Client: Which surface of the target does this nanobody cover?

Consultant: A mostly helical patch on the S23 ribosomal protein from Prevotellaceae, where leucines and an isoleucine lie among polar and charged side chains. All structures and binding effects discussed here are computed rather than measured.

Client: The target sequence is: MNSKDYTFCFESIIAWQKAHAFVLLVYQITKLFPDEERFGLTSQFRRAAVSIEANIAEGYKKVGRQDKLRFMNIAQGSLEECRDYIILSRDLNYINRDQFHLLYDSITEASKLLNAYCNGIINNRALEQKI

The starting nanobody is: EVQLVESGGGLVQPGRSLTLSCAASGFTISDNLLGWYRQAPGKQRELVAAILFEMHTYADSVKGRFTISRDNAKNSIYLQMNSLRPEDTALYYCAATDIGSKRTYWGQGTQVTVSS

Modelled complex:
Amino acid sequence: MNSKDYTFCFESIIAWQKAHAFVLLVYQITKLFPDEERFGLTSQFRRAAVSIEANIAEGYKKVGRQDKLRFMNIAQGSLEECRDYIILSRDLNYINRDQFHLLYDSITEASKLLNAYCNGIINNRALEQKI
Amino acid sequence: EVQLVESGGGLVQPGRSLTLSCAASGFTISDNLLGWYRQAPGKQRELVAAILFEMHTYADSVKGRFTISRDNAKNSIYLQMNSLRPEDTALYYCAATDIGSKRTYWGQGTQVTVSS
């Protein structure tokens, strides 16, 4: 009965699910960061992580394929920003080896699925242009 | 009081399997960083496997042979060790980091000895 075709259907996007799992890890692990980083690296890392999933969700609602890809590209940029923060957190000794590998494995999986989602949008582009 | 109690260690022949268990009390494992570590005589303690939420990581030397898991209802952590090798001989420790307090708790360890 709902005439809408979606209503929060972005939760079904696998790339979003993997980004969301990564965001949850970031929030839990950054609780271990020094209190002095609360408004520094902790805040910056969390902001960048949330940006990944938020841009996937926002792109889902965009009408044009080019607009969708623009938001996916922003998500990709935020993802690489997070990869930088994972490395920085290790080199600052804020996270240990197992925490580093948990974060790194999670973000690598999210990156793989985001790239695949982008390719899916690109591959349908020719069909939409005929319409 | 937080306690971690390991069990399931023993003497086994190469190629065999063991399951280690770690029962936690005094805190809830579900949202915390959990791991198995091992220490061979004269060596430093090393990570074997860790789990947080749905994510797992393993030391390269045990990938494909060992599996970490947990049972939140039993407040317990497990390590399935397959295809055991003599170099897996060590004292195995369960560890939990309570993220809220930033404290890491350790068990007393359980000995695993792999030899002919």

How do they meet?

Consultant: Numbering runs sequentially along each chain, with no antibody scheme. In the binder's CDR2, Leu52, Phe53 and Met55 cover target Leu24, Leu25, Gln28, Ile29 and Ser106, while Thr57 meets target His101 and Leu102. CDR3 gathers around target Leu32 and reaches Asp35. CDR1 touches target Gln28 and Gln99, and framework Tyr37 and Leu47 meet target Asp98.

Client: How does the Lys102Arg mutant compare with the starting design in predicted affinity?

Consultant: It falls short. In CDR3, Lys102 rests against target Leu32, hydrogen-bonds to the backbone of target Phe33 and forms a salt bridge with Asp35. Arginine keeps the charge, but the mutant cannot be placed reliably on the target. Its broader tip may fit this spot poorly.

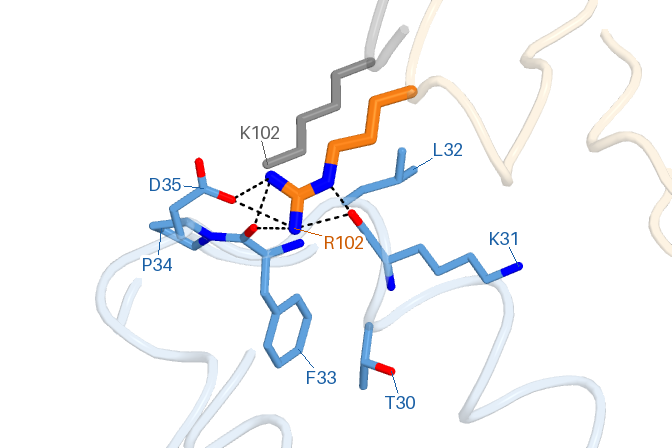
Lys102Arg near target Leu32, Phe33 and Asp35, with the old side chain gray, the new one orange and target residues blue. These views use one predicted model apiece and draw its polar contacts as dashes; the text goes by what most predictions agree on, which may be fewer bonds.

Client: Is the target expected to be bound less tightly after Phe53His?

Consultant: Yes, less tightly. The binder's Phe53 lies against target Leu24 and Gln28. Histidine's contacts are uncertain, but its smaller, more polar ring is probably a poorer partner for leucine.

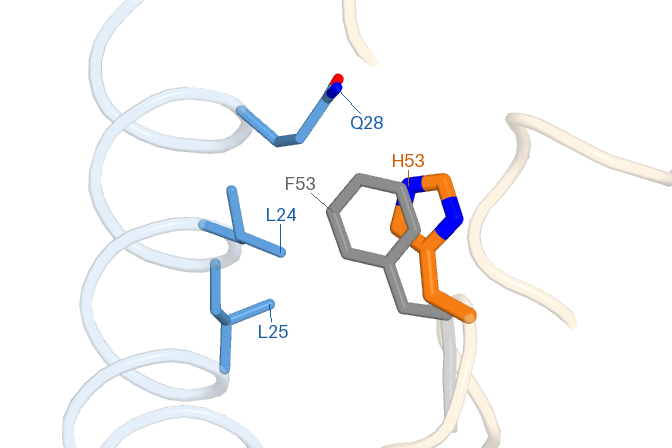
Phe53His beside target Leu24, Leu25 and Gln28.

Client: Quick check on Ala50His: gain, loss, or wash?

Consultant: A predicted loss. Ala50 in CDR2 only grazes target Asp98 and Leu102. The mutant has no dependable bound arrangement, so I can only suggest that there is too little room for a ring.

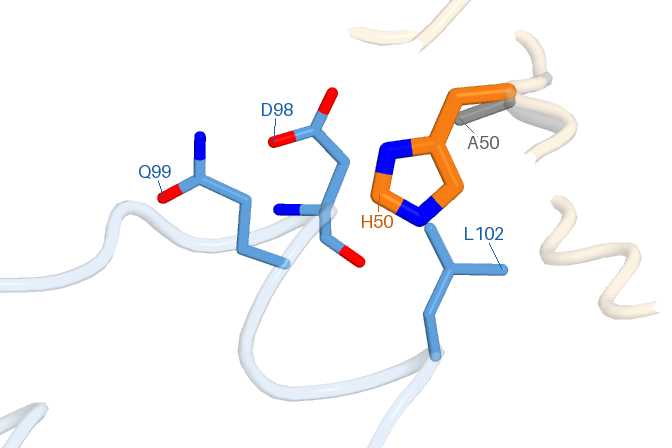
Ala50His laid onto the earlier design's pose, near target Asp98, Gln99 and Leu102.

Client: Tell me whether Leu52Ile affects binding.

Consultant: It seems to: predicted binding weakens. The binder's Leu52 nestles against target Leu25, Gln28 and Ile29, and where isoleucine would sit is unclear. Both are hydrophobic, but isoleucine branches closer to the backbone, so shape may matter here.

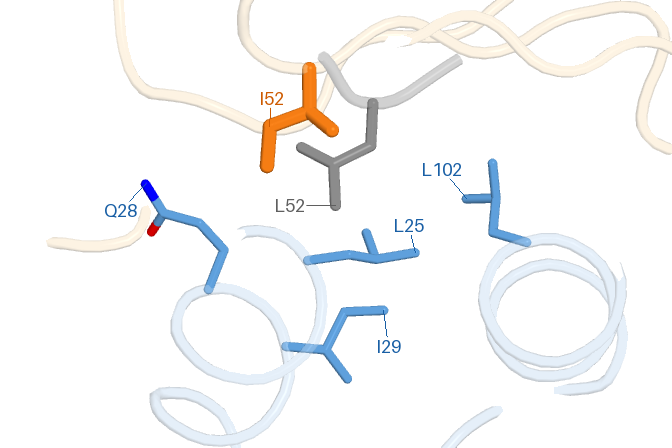
Leu52Ile among target Leu25, Gln28, Ile29 and Leu102.

Client: Where does Phe53Tyr stand against the best design so far?

Consultant: Below it in predicted affinity, so the starting design stays. Tyrosine adds a hydroxyl to the ring that meets target Leu24 and Gln28. The resulting complex is too uncertain for its contacts to explain the drop.

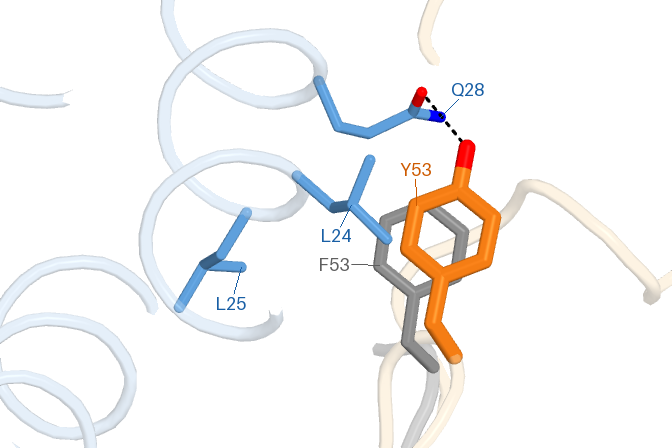
Phe53Tyr beside target Leu24, Leu25 and Gln28.

Client: Does Ile99Phe loosen the modelled hold on the target?

Consultant: No, it is predicted to bind far more tightly, and the substitution is carried forward. Ile99 in CDR3 touches target Gln28, Lys31 and Leu32, whereas phenylalanine touches Gln28, Ile29 and Leu32. The larger ring plausibly covers this hydrophobic stretch of helix better. The gain comes even though binder Thr57 loses contact with target His101.

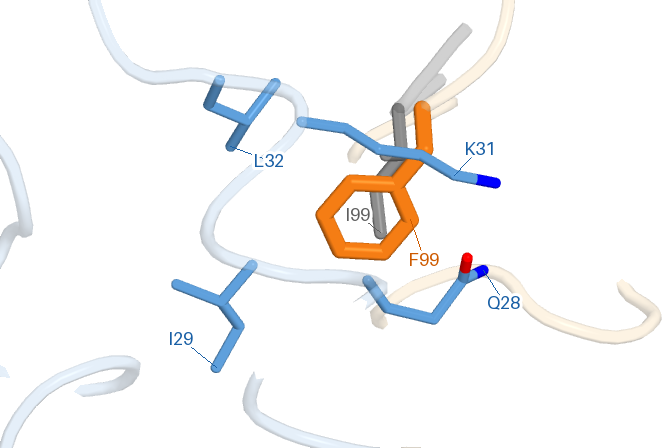
Ile99Phe against target Gln28, Ile29, Lys31 and Leu32.

Client: Is Phe53Ser a gain, a loss, or a wash?

Consultant: A large predicted loss, with no trustworthy placement of the binder. Small, polar serine presumably cannot replace the ring's cover over target Leu24 and Gln28.

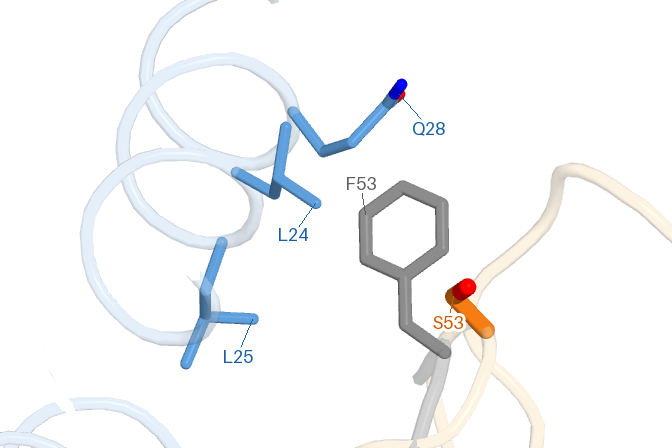
Phe53Ser near target Leu24, Leu25 and Gln28.

Client: Does Thr57Ile make a difference to binding?

Consultant: It appears to: computed binding improves, making this the best design so far. Thr57 in CDR2 at this stage touches target Leu102 and hydrogen-bonds to Asp105. Isoleucine gives up that bond and lies against target Asp98, His101 and Leu102, while binder Leu33 also reaches target Leu102. The broader packing seems to outweigh the lost bond.

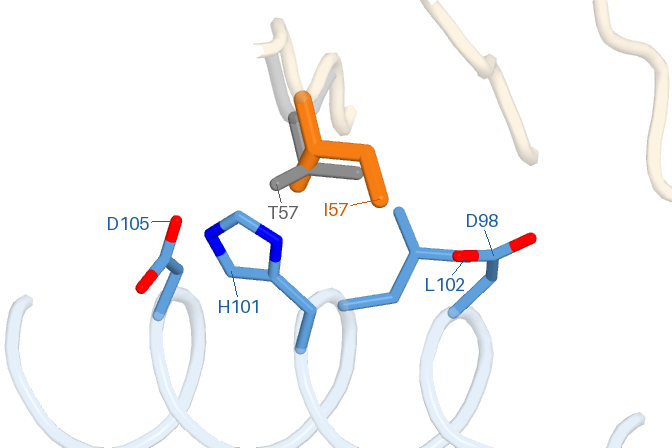
Thr57Ile with target Asp98, His101, Leu102 and Asp105.

Client: I would like to know how Ile57Tyr/Phe99Thr compares with that design.

Consultant: Its predicted affinity is lower. Binder Tyr57 keeps target Leu102 but trades Asp98 and His101 for Asp105. Binder Thr99 touches target Gln28 and Lys31, giving up the hydrophobic Ile29 and Leu32. Among other shifts, framework Tyr37 loses its hydrogen bond to target Asp98. Either substitution, or both, could be responsible.

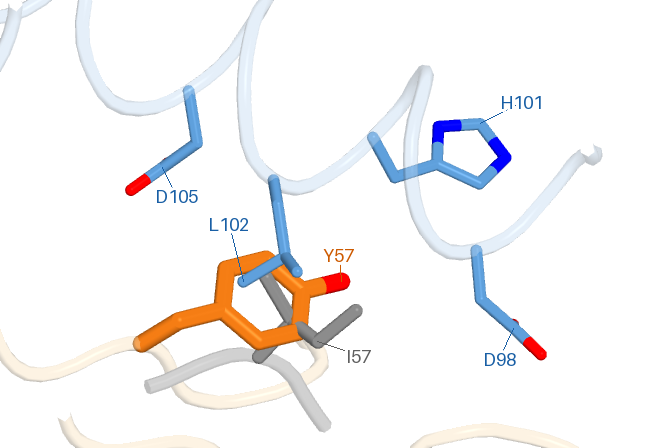
Ile57Tyr with target Asp98, His101, Leu102 and Asp105.

Client: Should I expect weaker binding after Phe53Tyr/Ile57Asp?

Consultant: Yes, far weaker in the prediction. Binder Tyr53 keeps target Leu24 and Gln28 but loses Leu25, which phenylalanine now reaches. Binder Asp57 touches target His101 and Leu102 and hydrogen-bonds to the histidine, yet brings its negative charge close to target Asp105. The bond from binder Tyr37 to target Asp98 also goes. Repulsion is a plausible contributor, though the pair doesn't isolate it.

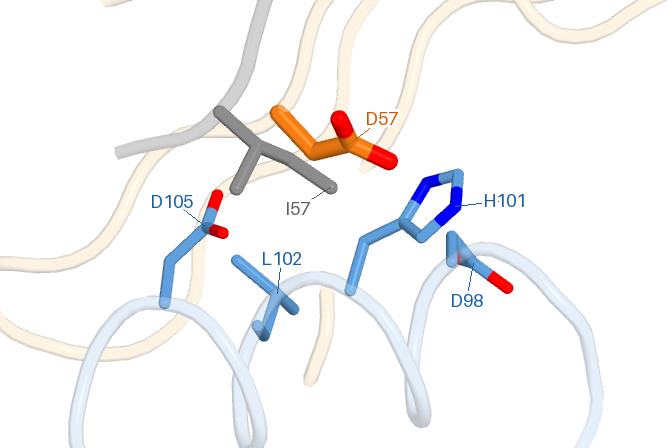
Ile57Asp near target Asp98, His101, Leu102 and Asp105.

Client: Gain, loss, or wash for Leu33Phe/His56Thr?

Consultant: A predicted gain, and both substitutions are kept. In CDR1, Leu33 touches only target Leu102, while phenylalanine spans Asp98, Gln99 and Leu102. Binder Leu52, Thr97 and Phe99 also pick up target Leu102, Leu32 and Lys31, respectively. Position 56 in CDR2 makes no lasting contact with either side chain. The new ring is a tempting explanation, but Thr56 could help indirectly, so the credit belongs to the pair.

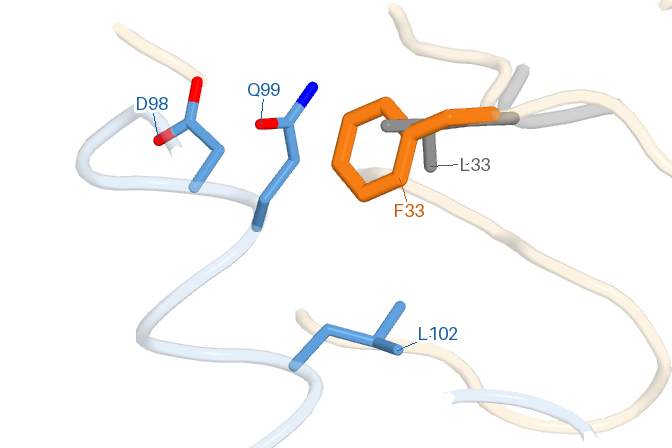
Leu33Phe against target Asp98, Gln99 and Leu102.

Client: Tell me whether Phe53Tyr affects binding in this background.

Consultant: It doesn't appear to: predicted binding is about the same, and phenylalanine stays. Both rings contact target Leu24, Leu25 and Gln28, and tyrosine adds a hydrogen bond to Gln28. That bond may only repay the cost of taking a polar group out of water. Since the same substitution sets the starting design back, its effect seems to depend on the surroundings.

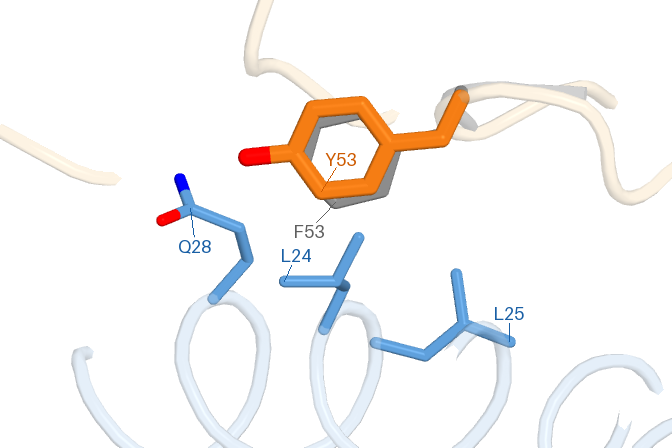
Phe53Tyr with target Leu24, Leu25 and Gln28.

Client: How does Phe99Gly measure up to the best design so far?

Consultant: It falls far short in modelled affinity. Binder Phe99 covers target Gln28, Ile29, Lys31 and Leu32, and without it no convincing complex emerges. Glycine removes the side chain and may also make CDR3 floppier.

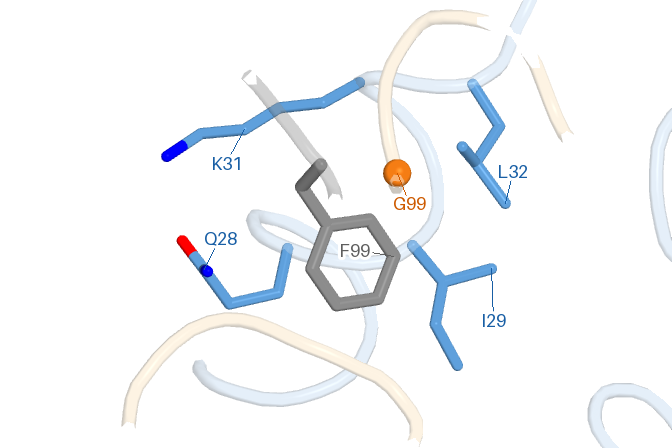
Phe99Gly laid onto the earlier design's pose, by target Gln28, Ile29, Lys31 and Leu32.

Client: Is the target predicted to be held less tightly after Phe99Arg?

Consultant: Yes, much less tightly. Arginine's contacts can't be assigned with confidence, but it puts a charge where the ring meets target Ile29 and Leu32, near the positive Lys31. I infer that bulk alone is not enough here.

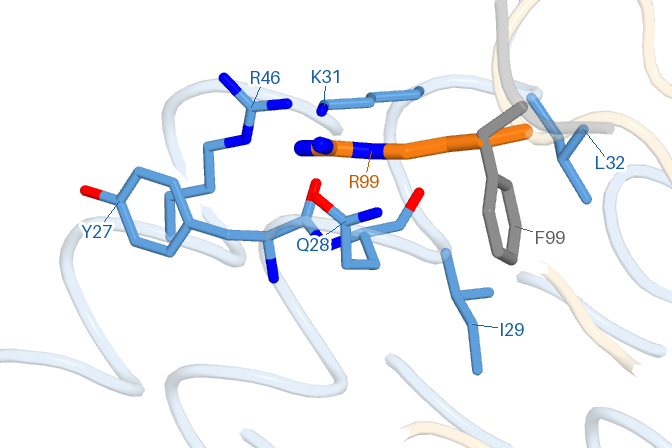
Phe99Arg laid onto the earlier design's pose, near target Gln28, Ile29, Lys31, Leu32 and Arg46.

Client: Quick check on Leu52Gln: gain, loss, or wash?

Consultant: A large computed loss. Binder Leu52 now sits among target Leu25, Ile29 and Leu102, all hydrophobic. The mutant's placement is unresolved, but glutamine's amide would probably lack hydrogen-bond partners there.

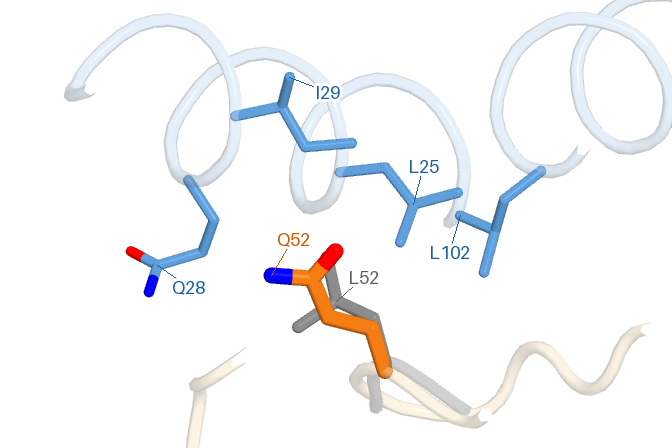
Leu52Gln laid onto the earlier design's pose, among target Leu25, Gln28, Ile29 and Leu102.

Client: Does Lys102Met change how the nanobody binds?

Consultant: It seems to: predicted binding weakens sharply, and the bound arrangement becomes uncertain. Methionine might still lean on target Leu32, but it cannot replace lysine's salt bridge to target Asp35 or its hydrogen bond to the backbone of target Phe33. Together with the arginine result, this suggests that both charge and shape count.

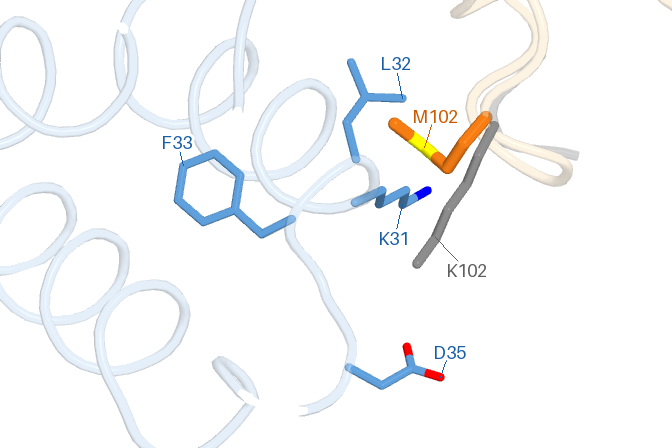
Lys102Met laid onto the earlier design's pose, near target Leu32, Phe33 and Asp35.

Client: How does the Phe53Trp mutant compare with the best design so far?

Consultant: It trails in predicted affinity. Tryptophan touches the same target Leu24, Leu25 and Gln28, but binder Leu52 loses target Ile29, and binder Met55 loses target Asp105 and Ser106. The larger ring may nudge its CDR2 neighbours out of place.

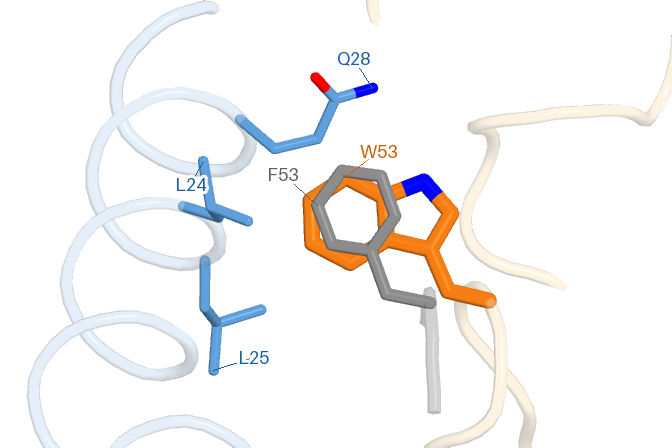
Phe53Trp beside target Leu24, Leu25 and Gln28.

Client: Is binding expected to be looser after Met55Ala?

Consultant: No, it is predicted to be about equally tight, and methionine stays. Met55 in CDR2 touches target Leu25, Leu102, Asp105 and Ser106, while alanine keeps only the leucines. The extra reach apparently adds little.

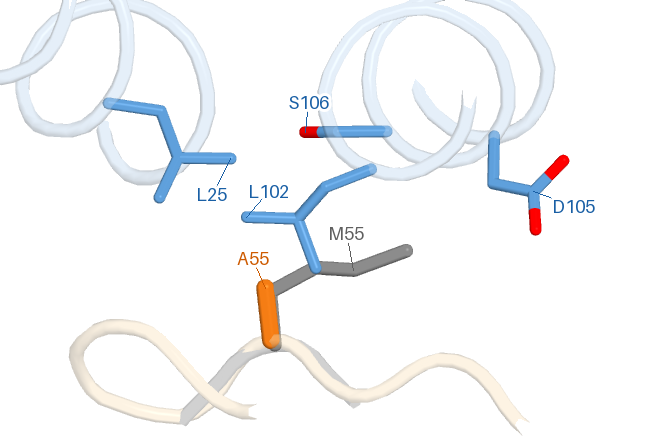
Met55Ala with target Leu25, Leu102, Asp105 and Ser106.

Client: Which design ranks highest overall?

Consultant: The Leu33Phe/His56Thr/Thr57Ile/Ile99Phe mutant, which has a confidently modelled interface and is predicted to bind far better than the start.

Its sequence is: EVQLVESGGGLVQPGRSLTLSCAASGFTISDNFLGWYRQAPGKQRELVAAILFEMTIYADSVKGRFTISRDNAKNSIYLQMNSLRPEDTALYYCAATDFGSKRTYWGQGTQVTVSS

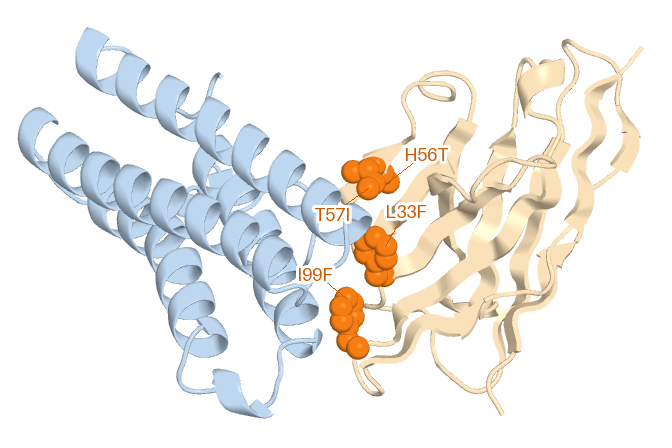
The whole final complex, with the target pale blue, the binder pale orange and the side chains that differ from the start as orange spheres.

Client: What does this target want from a binder?

Consultant: The predictions favor well-fitted hydrophobic side chains over its helices. On the binder, that means phenylalanine at 99 against target Ile29 and Leu32, leucine at 52 among target Leu25, Ile29 and Leu102, and phenylalanine at 53 by target Leu24, with tyrosine a match only in the final background. Around target Leu102, they favor isoleucine at 57 and phenylalanine at 33, the latter supported only together with Thr56. Position 55 accepts methionine or alanine.

They also favor keeping binder Lys102 for target Asp35 and the nearby backbone. Binder Tyr37 and the backbone of binder Asp31 hydrogen-bond to target Asp98 and Gln28, respectively, though no mutant tests them directly.

The changes to avoid, on these predictions, are glycine or arginine at 99, glutamine or even isoleucine at 52, serine, histidine or tryptophan at 53, histidine at 50, arginine or methionine at 102, and probably a negative charge at 57 beside target Asp105.